A minibinder against a muconolactone delta-isomerase family protein

The target, a muconolactone delta-isomerase family protein from Flammeovirgaceae, has the sequence: MNYYMVDINLHREQSQNFKELIPKQKSFFHRLMHEGKILDYALSLDKSKIWISFSARSEKEVSDIISKFPLIDFFEVDVHPLAFQNRMNVLIPKVSLN

The starting design is a minibinder of 85 residues: MIKLLLRGLTRDEAHRARRAIRRLPRELGSGDEPATILVQFPEQVGDLYNLDVKIWTDRSPEEVREIVERALREAGIDVRVEIVN

Predicted structure:
């Protein structure tokens, strides 16, 4: 398994088509997170940039996933292979299951 | 992985070219495996647009160019496809 950072410039539109695709894109992201393919993603405050952390076997796999995004027509995409990715440990000793 | 560059498209041609190329995974693939295709957002250069395309396939770059050029002509787009390596 390899890690990739994906930079997206989002070219927003005022069209109804664009607006209707937003919830579909969010659903696609959530599905990919559930499958463990996207580790996290972030949207810039001005909503023009998205950063996505992928876990995948190859750049080909990352690109194949991206090519199927509902908003792909509005995305300018750069894929960066990572040497490593350090993440904060999410296991908090006092986290209550209740 | 094969990189292609399309230069000098009008805005309308760039949109139509993106759609036409995205329909080609089977045609650009080999055997039973479709190609992976990533078509970038059009880059404006003056009054015209360029498209960058990445294609993962076992086909040769020359075969890929021919298939893409044919699909573009069928879509009414007369543009030179350059292989970038």
């Amino acid at each position: 398994m390899n890690y990739y950072m994906v930079d997206i410039n989002l070219h927003r539109e005022q069209s109804q088509n664009f607006k209707e695709l937003i919830p579909k894109q969010k659903s696609f992201f959530h599905r990919l997170m559930h499958e463990g393919k996207i580790l996290d993603y972030a949207l810039s405050l001005d909503k023009s940039k998205i950063w996505i952390s992928f876990s995948a076997r190859s750049e080909k796999e990352v690109s194949d996933i991206i090519s199927k995004f509902p908003l792909i027509d509005f995305f300018e995409v750069d894929v960066h292979p990572l040497a490593f990715q350090n993440r904060m440990n999410v296991l908090i000793p006092k986290v209550s299951l209740n | 992985m094969i990189k292609l560059l399309l230069r000098g498209l009008t805005r309308d041609e760039a949109h139509r070219a993106r759609r036409a190329i995205r329909r080609l995974p089977r045609e650009l693939g080999s055997g039973d495996e479709p190609a992976t295709i990533l078509v970038q957002f059009p880059e404006q250069v003056g009054d015209l647009y360029n498209l960058d395309v990445k294609i993962w396939t076992d086909r040769s770059p020359e075969e890929v160019r021919e298939i893409v050029e044919r699909a573009l002509r069928e879509a009414g787009i007369d543009v030179r496809v350059e292989i970038v390596n």

The site on the target comprises a helical face (Glu59, Lys60, Ser63, Asp64, Ile66, Ser67), a loop (Ile72, Asp73, Phe74), the strand that follows it (Phe75, Glu76, Val77), and His11 from another loop. The binder initially meets the helical face with Glu33, Thr36, Lys54 and Trp56. Its first helix presents Arg18 and Arg22 to the target loop, while its Gln40 and Phe41 lie by the target strand.

All structures and binding outcomes described here are computed predictions, not measurements. Each variant is made from, and compared with, the best design so far, called the parent.

1. R22M/I37F/L38V/F41K is predicted to be very harmful. The variant has no reliable bound structure, so only the old contacts can be read. Methionine cannot keep the salt bridge from binder Arg22 to target Asp73, and lysine replaces a ring that rests on target His11, Phe74 and Glu76. Either loss could matter, as could the edits to the binder's second strand, which only grazes the target at 37 and 38.

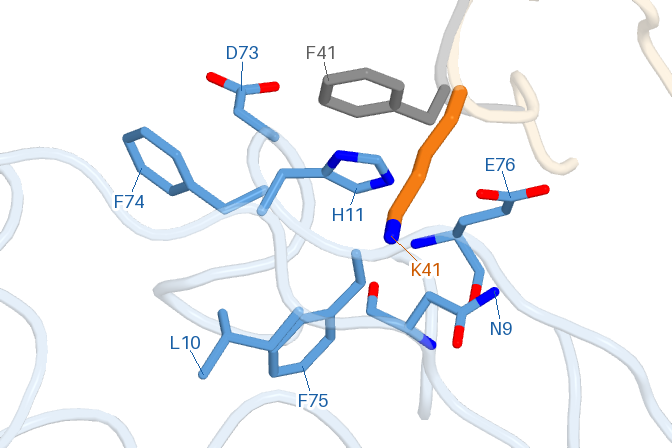
F41K overlaid on the parent's pose near target His11, Phe74 and Glu76, with the old side chain gray, the new one orange and target residues blue. Throughout, dashed lines are the polar contacts of just the one model drawn; a bond that most other predictions lack is treated as absent in the text.

2. Q40K/F41T/W56Y is also predicted to be very harmful, and its placement is uncertain. In the parent, binder Gln40 hydrogen-bonds to the backbone of target Val77, and binder Trp56 covers target Glu59, Lys60 and Ser63. Shrinking the aromatic side chains at both 41 and 56 plausibly weakens two separate patches at once.

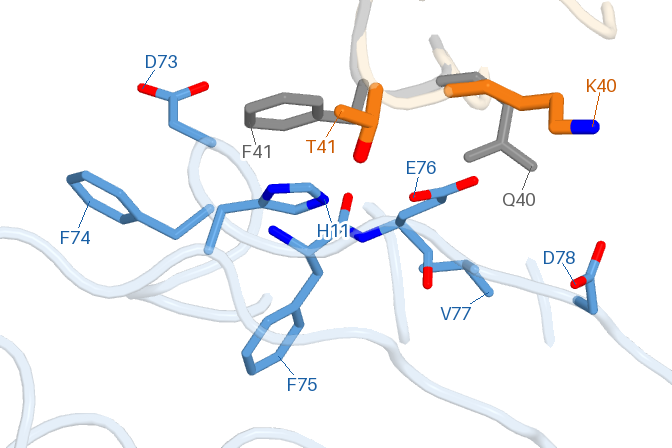
F41T and Q40K overlaid on the parent's pose, with target His11 and Asp73 through Asp78.

3. Q40N/F41Y is predicted to be harmless, with no clear gain, and the parent stays. The binder's shorter amide keeps the hydrogen bond to the target Val77 backbone and now lies against Glu76 and Val77. Tyrosine covers the same target residues as phenylalanine. Both edits conserve the original chemistry, although the salt bridge from binder Glu33 to target Lys60 disappears elsewhere.

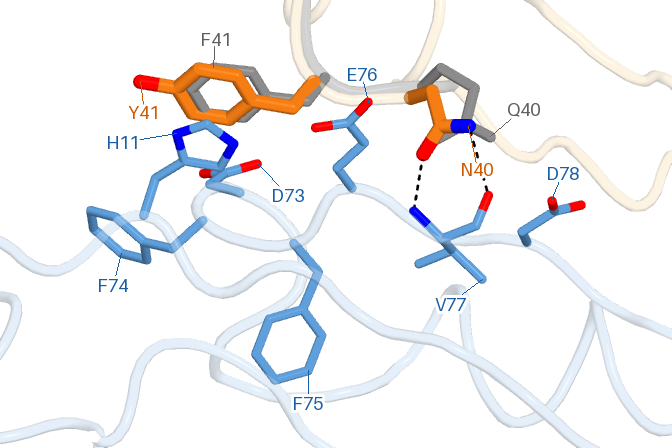
F41Y and Q40N beside target His11, Phe74, Glu76 and Val77.

4. For I37L/Q40N/F41L/W56N, the predicted effect is severely harmful, with no dependable binding arrangement. Asn40 was tolerated in variant 3, which shifts suspicion to the other edits, especially the loss of both aromatic rings. Leucine is hydrophobic but lacks a flat face, and asparagine offers little of tryptophan's surface to the target helix.

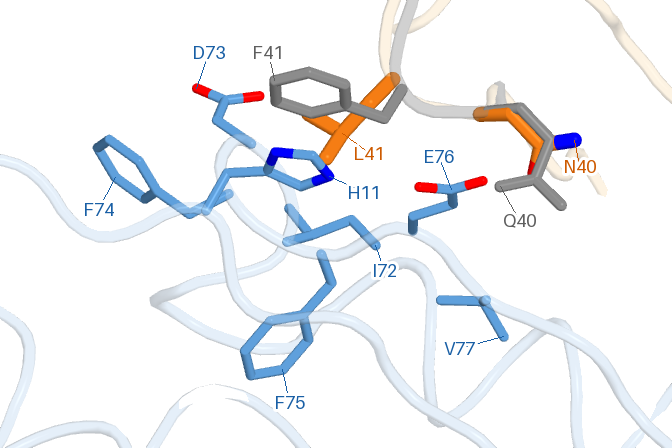
F41L and Q40N overlaid on the parent's pose, with target His11 and Ile72 through Val77.

5. The double charge reversal R22D/E33R is predicted to be very harmful. No credible complex emerges. In the parent's geometry, binder Asp22 would face target Asp73 and binder Arg33 would face target Lys60, so two salt bridges would probably become repulsions.

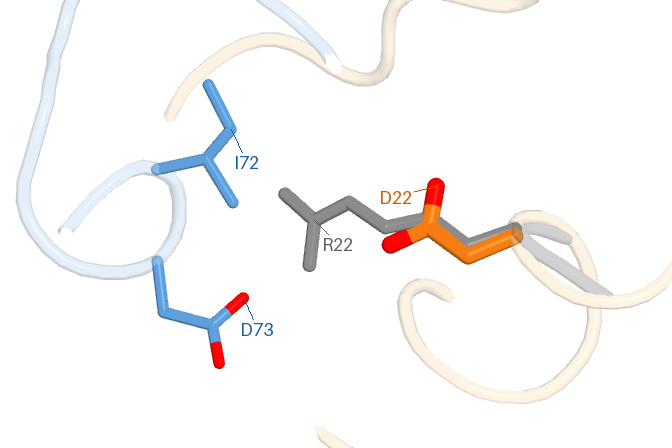
R22D overlaid on the parent's pose beside target Ile72 and Asp73.

6. R18Q/E33D/T36I is predicted to be harmful. Binder Gln18 only brushes target Asp73, losing arginine's hydrogen bond to its backbone, and the shorter Asp33 no longer pairs with target Lys60. Binder Ile36 still sits on target Lys60, Ser63 and Asp64, but without threonine's hydrogen bonds. A new backbone hydrogen bond between binder Phe41 and target Phe75 apparently does not compensate.

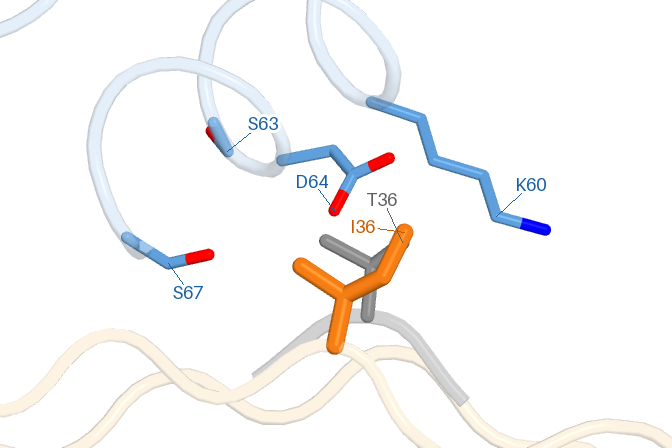
T36I against target Lys60, Ser63, Asp64 and Ser67.

7. R22K/I37N/L38M/F41T is predicted to be very harmful and cannot be placed reliably on the target. Lysine preserves the charge facing target Asp73, but threonine again removes the binder's ring at 41. Asparagine, a poor strand former, may also unsettle the binder's sheet at 37.

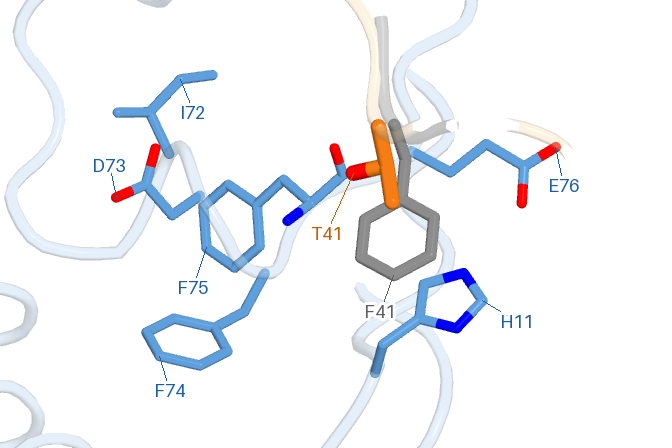
F41T overlaid on the parent's pose near target His11, Phe74 and Glu76.

8. T36V/Q40N/F41Y/D52P is predicted to be helpful and becomes the parent. Binder Val36 gives up threonine's hydrogen bonds but stays against target Lys60 and Asp64. Asn40 holds the target Val77 backbone, Tyr41 spreads onto target Asp73 and Phe75, and binder Leu38 settles against target Ser67. Since Q40N/F41Y alone changed little, the gain probably needs T36V, D52P or both. Pro52 has no lasting target contact, so any effect it has is likely indirect.

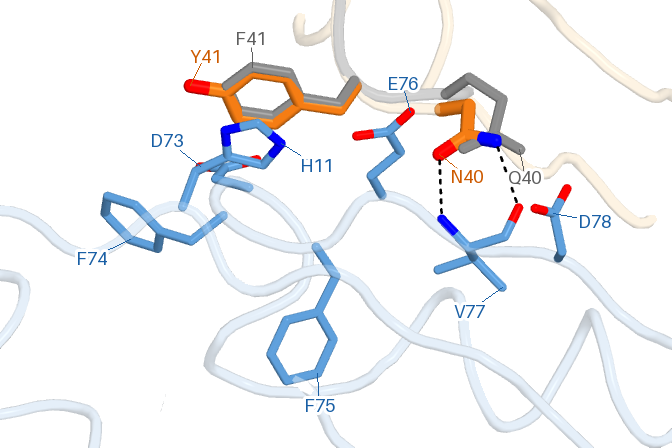
F41Y and Q40N with target His11 and Asp73 through Asp78.

9. S30A/V39A/E43K is predicted to be helpful, and all three edits are carried forward. Neither alanine makes steady contact, and binder Lys43 only skims target Glu76, though a positive charge there plausibly suits it better than a negative one. Elsewhere, binder Arg18 gains hydrogen bonds to the backbone of target Ile72 and Phe75, and Arg22 to that of Ser67, while Leu38 leaves Ser67. The contacts do not single out a cause.

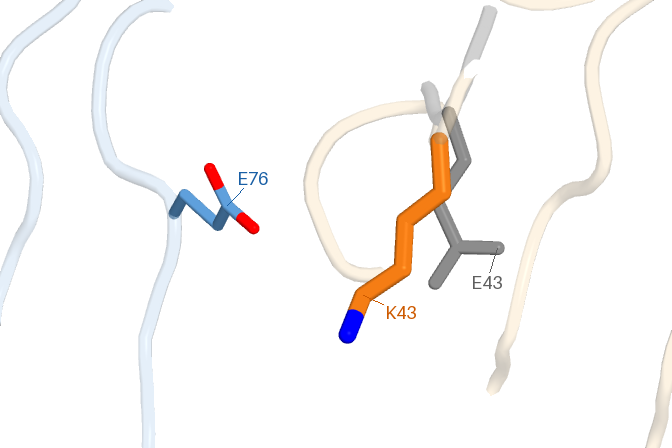
E43K near target Glu76.

10. Against this parent, R18L/N40H/K54R is predicted to be very harmful. Binder Leu18 still touches target Asp73 but cannot make arginine's hydrogen bonds. His40 rests on target Val77 without bonding to its backbone, and binder Arg22 loses its bond to target Ser67. Arg54 keeps the salt bridge to target Glu59. Some packing and a backbone bond are gained elsewhere, but the lost hydrogen bonds may outweigh them.

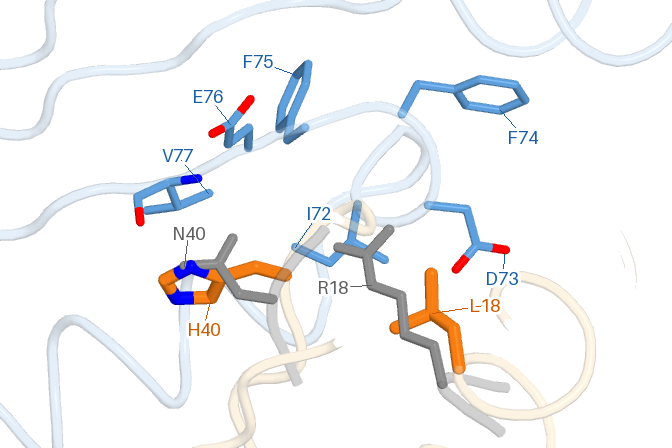
R18L and N40H along target Ile72 through Val77.

11. N40D/K54E is predicted to be strongly harmful. Binder Asp40 loses the bond to the target Val77 backbone and sits near target Asp78. Binder Glu54 faces target Glu59, formerly its position's salt-bridge partner. Repulsion between like charges at both places is the likely explanation.

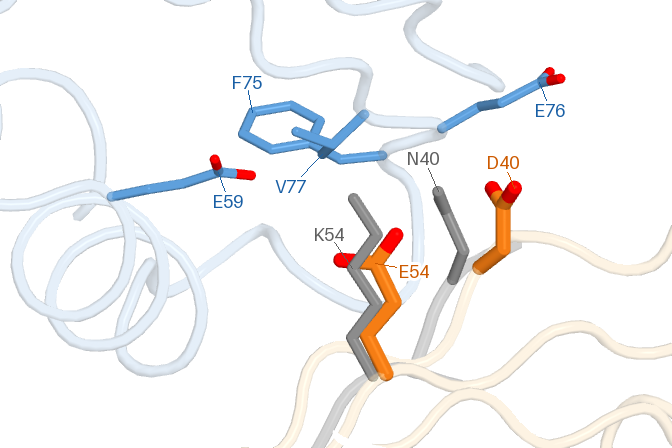
N40D and K54E with target Glu59, Glu76 and Val77.

12. The pair V36T/L38H is predicted to be very harmful. Binder Thr36 keeps its place on the target helix and regains a hydrogen bond to Lys60. His38 turns from target Ser63 toward Val77. Because threonine at 36 was workable in the starting design, the polar ring at 38 is the likelier cause, though neither edit is tested alone.

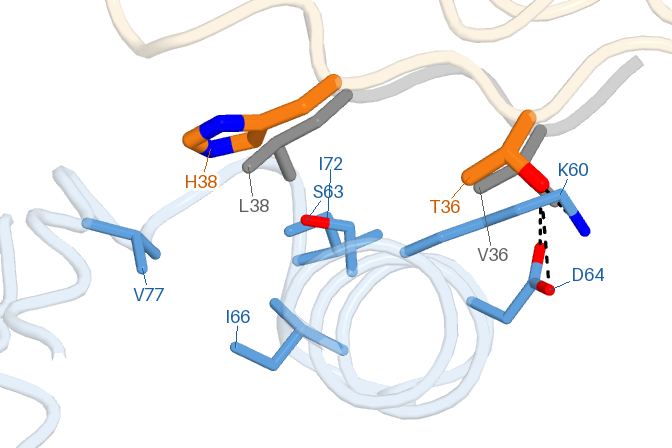
V36T and L38H among target Lys60, Ser63, Asp64 and Val77.

13. R18M/I37Q/W56R is predicted to be very harmful, leaving the bound arrangement in doubt. Methionine cannot reproduce binder Arg18's hydrogen bonds, and glutamine replaces a strand-favoring residue that barely reaches target Ser67. Arginine at 56 would substitute a flexible positive chain for the broad ring beside target Lys60.

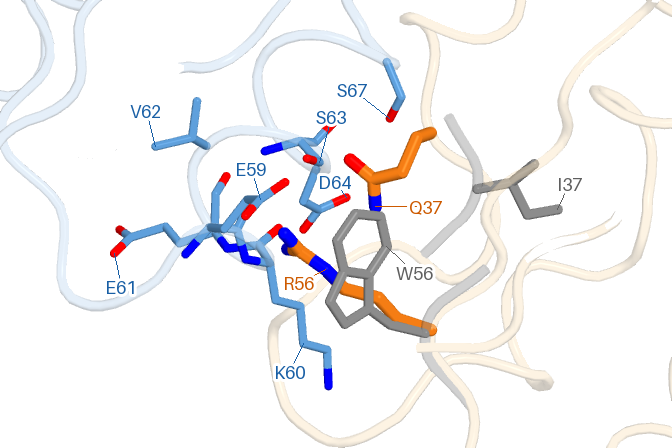
W56R and I37Q overlaid on the parent's pose, with target Glu59 through Asp64 and Ser67.

14. With E33K/Y41H, the predicted outcome is again very harmful. Binder Lys33 places a positive charge beside target Lys60, where glutamate formed a salt bridge. His41 retains contact with target His11, Phe74 and Glu76, and exchanges packing against Phe75 for a backbone hydrogen bond. The charge reversal is the clearer defect, but the smaller ring may contribute.

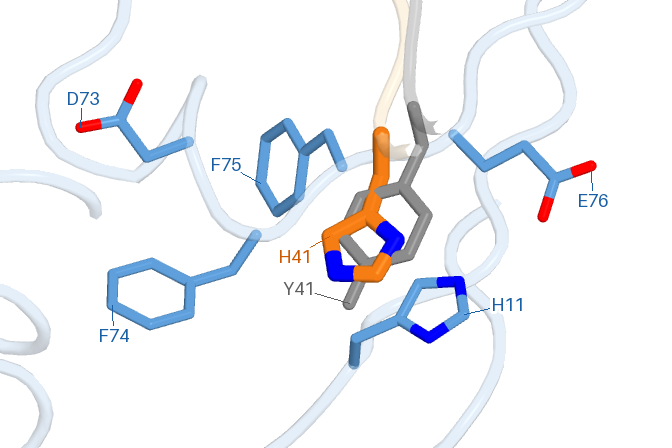
Y41H against target His11 and Asp73 through Glu76.

15. R18A/I37V is predicted to be helpful and gives the new parent. Binder Ala18 abandons all of arginine's target contacts, while Val37, like isoleucine, just grazes target Ser67. Binder Arg19 now leans on target Asp73, and Arg22 on Ile72 and Asp73, although Arg22's bond to Ser67 and Leu38's contact with Ser63 are lost. A small residue at 18 may let the binder helix seat differently. Arg18's hydrogen bonds are thus dispensable here, and their loss alone is unlikely to explain variants 6, 10 and 13.

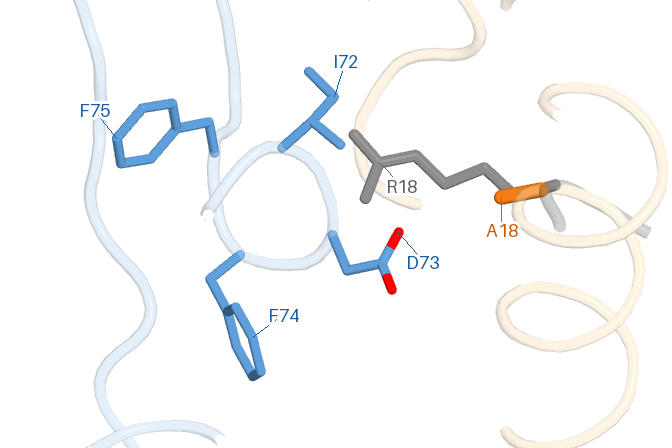
R18A beside target Ile72 through Phe75.

16. E33T/L38W/N40E is predicted to be severely harmful. Binder Thr33 loses the salt bridge to target Lys60, and Glu40 loses its hold on target Val77. Trp38 reaches target Ser63, Val77 and Val79, but the binder's Lys43 no longer pairs with target Glu76, and Arg22 and Trp56 each lose some packing. The bulky ring may be displacing its neighbors.

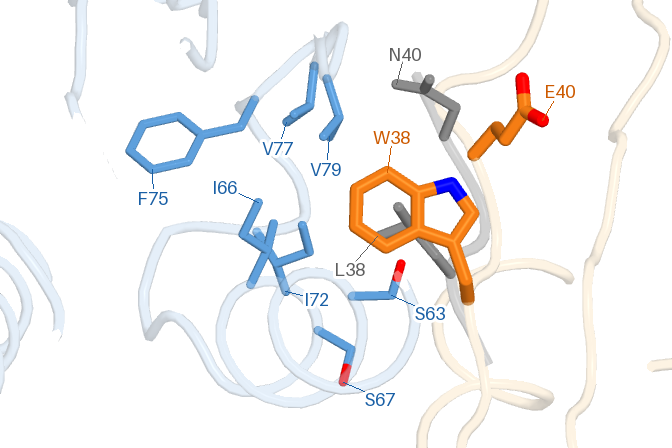
L38W and N40E with target Ser63, Ser67, Val77 and Val79.

17. V36H/L38T is predicted to be very harmful, with no trustworthy complex. In the parent, both binder side chains are aliphatic and rest on the target helix, Val36 on Lys60, Ser63 and Asp64, and Leu38 on Ser67. More polar replacements of different shape probably fit this face poorly.

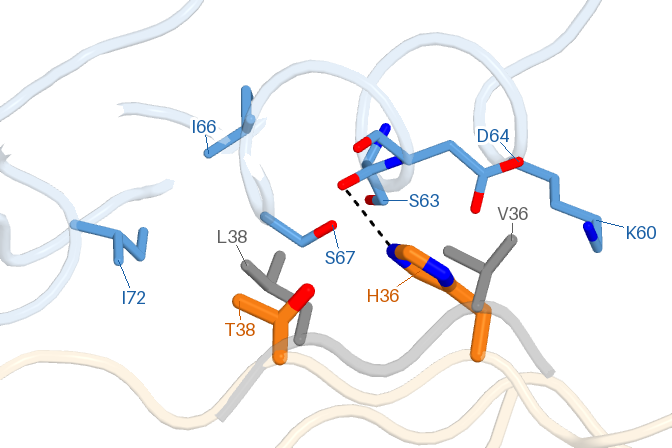
V36H and L38T overlaid on the parent's pose near target Lys60, Ser63, Asp64 and Ser67.

18. E33D/V36H/P52V/E69R is likewise predicted to be very harmful. Binder His36 hydrogen-bonds to target Asp64 but loses contact with Ser63. As in variant 6, Asp33 fails to engage target Lys60, suggesting that glutamate's length matters as well as its charge. Binder positions 52 and 69 remain out of steady contact, so their share is unknown.

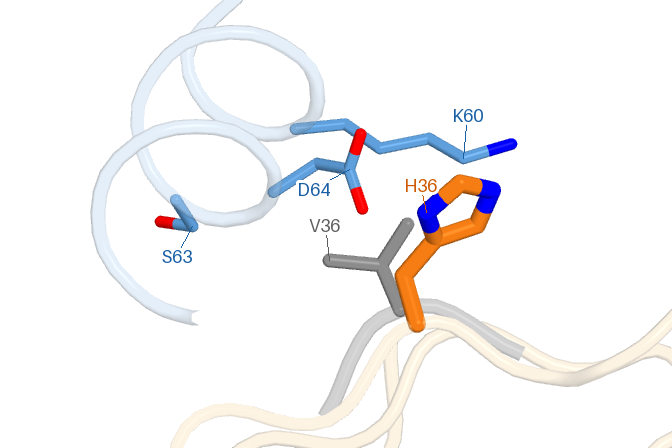
V36H against target Lys60, Ser63 and Asp64.

19. R22K/N40V/K43H is predicted to be strongly harmful. Binder Lys22 keeps the salt bridge to target Asp73 but not arginine's packing on Ile72 and Asp73. Val40 touches target Val77 without a hydrogen bond, and His43 reduces the salt bridge with target Glu76 to a hydrogen bond. Binder Arg19 and Tyr41 also leave Asp73. Gains at Leu38 and the Tyr41 backbone apparently fall short of these losses.

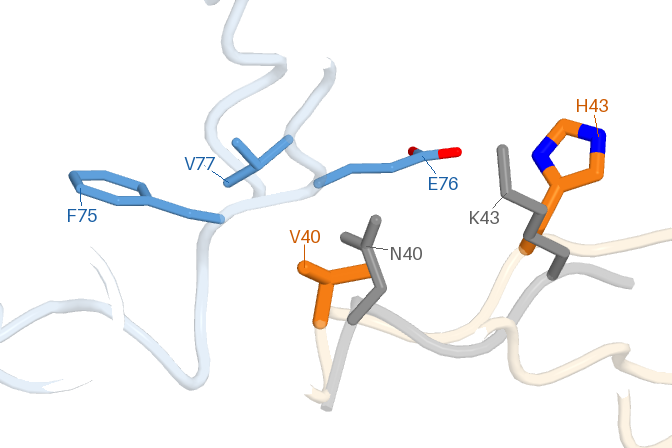
N40V and K43H beside target Phe75, Glu76 and Val77.

The best design is variant 15, which carries R18A/S30A/T36V/I37V/V39A/Q40N/F41Y/E43K/D52P. It is predicted to bind far better than the start, with a confidently modelled interface. Its sequence is: MIKLLLRGLTRDEAHRAARAIRRLPRELGAGDEPAVVLANYPKQVGDLYNLPVKIWTDRSPEEVREIVERALREAGIDVRVEIVN

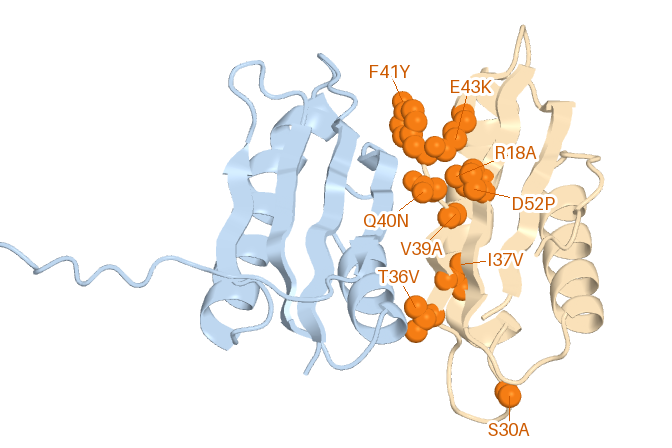
The whole final complex, with the target pale blue, the binder pale orange and side chains that differ from the start as orange spheres.

Because every variant combines edits, the preferences of individual positions are inferences. The predictions favor two aromatic anchors on the binder: tyrosine or phenylalanine at 41, against target His11 and the stretch from Asp73 to Glu76, and tryptophan at 56, against target Glu59, Lys60 and Ser63. The target helix also appears to suit compact valine at binder position 36 and leucine at 38. At 40, a neutral amide supplies the hydrogen bond to the target Val77 backbone.

Around these, the predictions favor matched charges: binder Arg22 with target Asp73, Glu33 with Lys60, Lys43 with Glu76 and Lys54 with Glu59. Binder Arg19 adds packing on Asp73, and position 18 can be as small as alanine. They argue against reversing these charges, shortening Glu33, placing an acid at 40, putting histidine at 36, giving 38 a polar or bulky side chain, and shrinking or removing either aromatic anchor.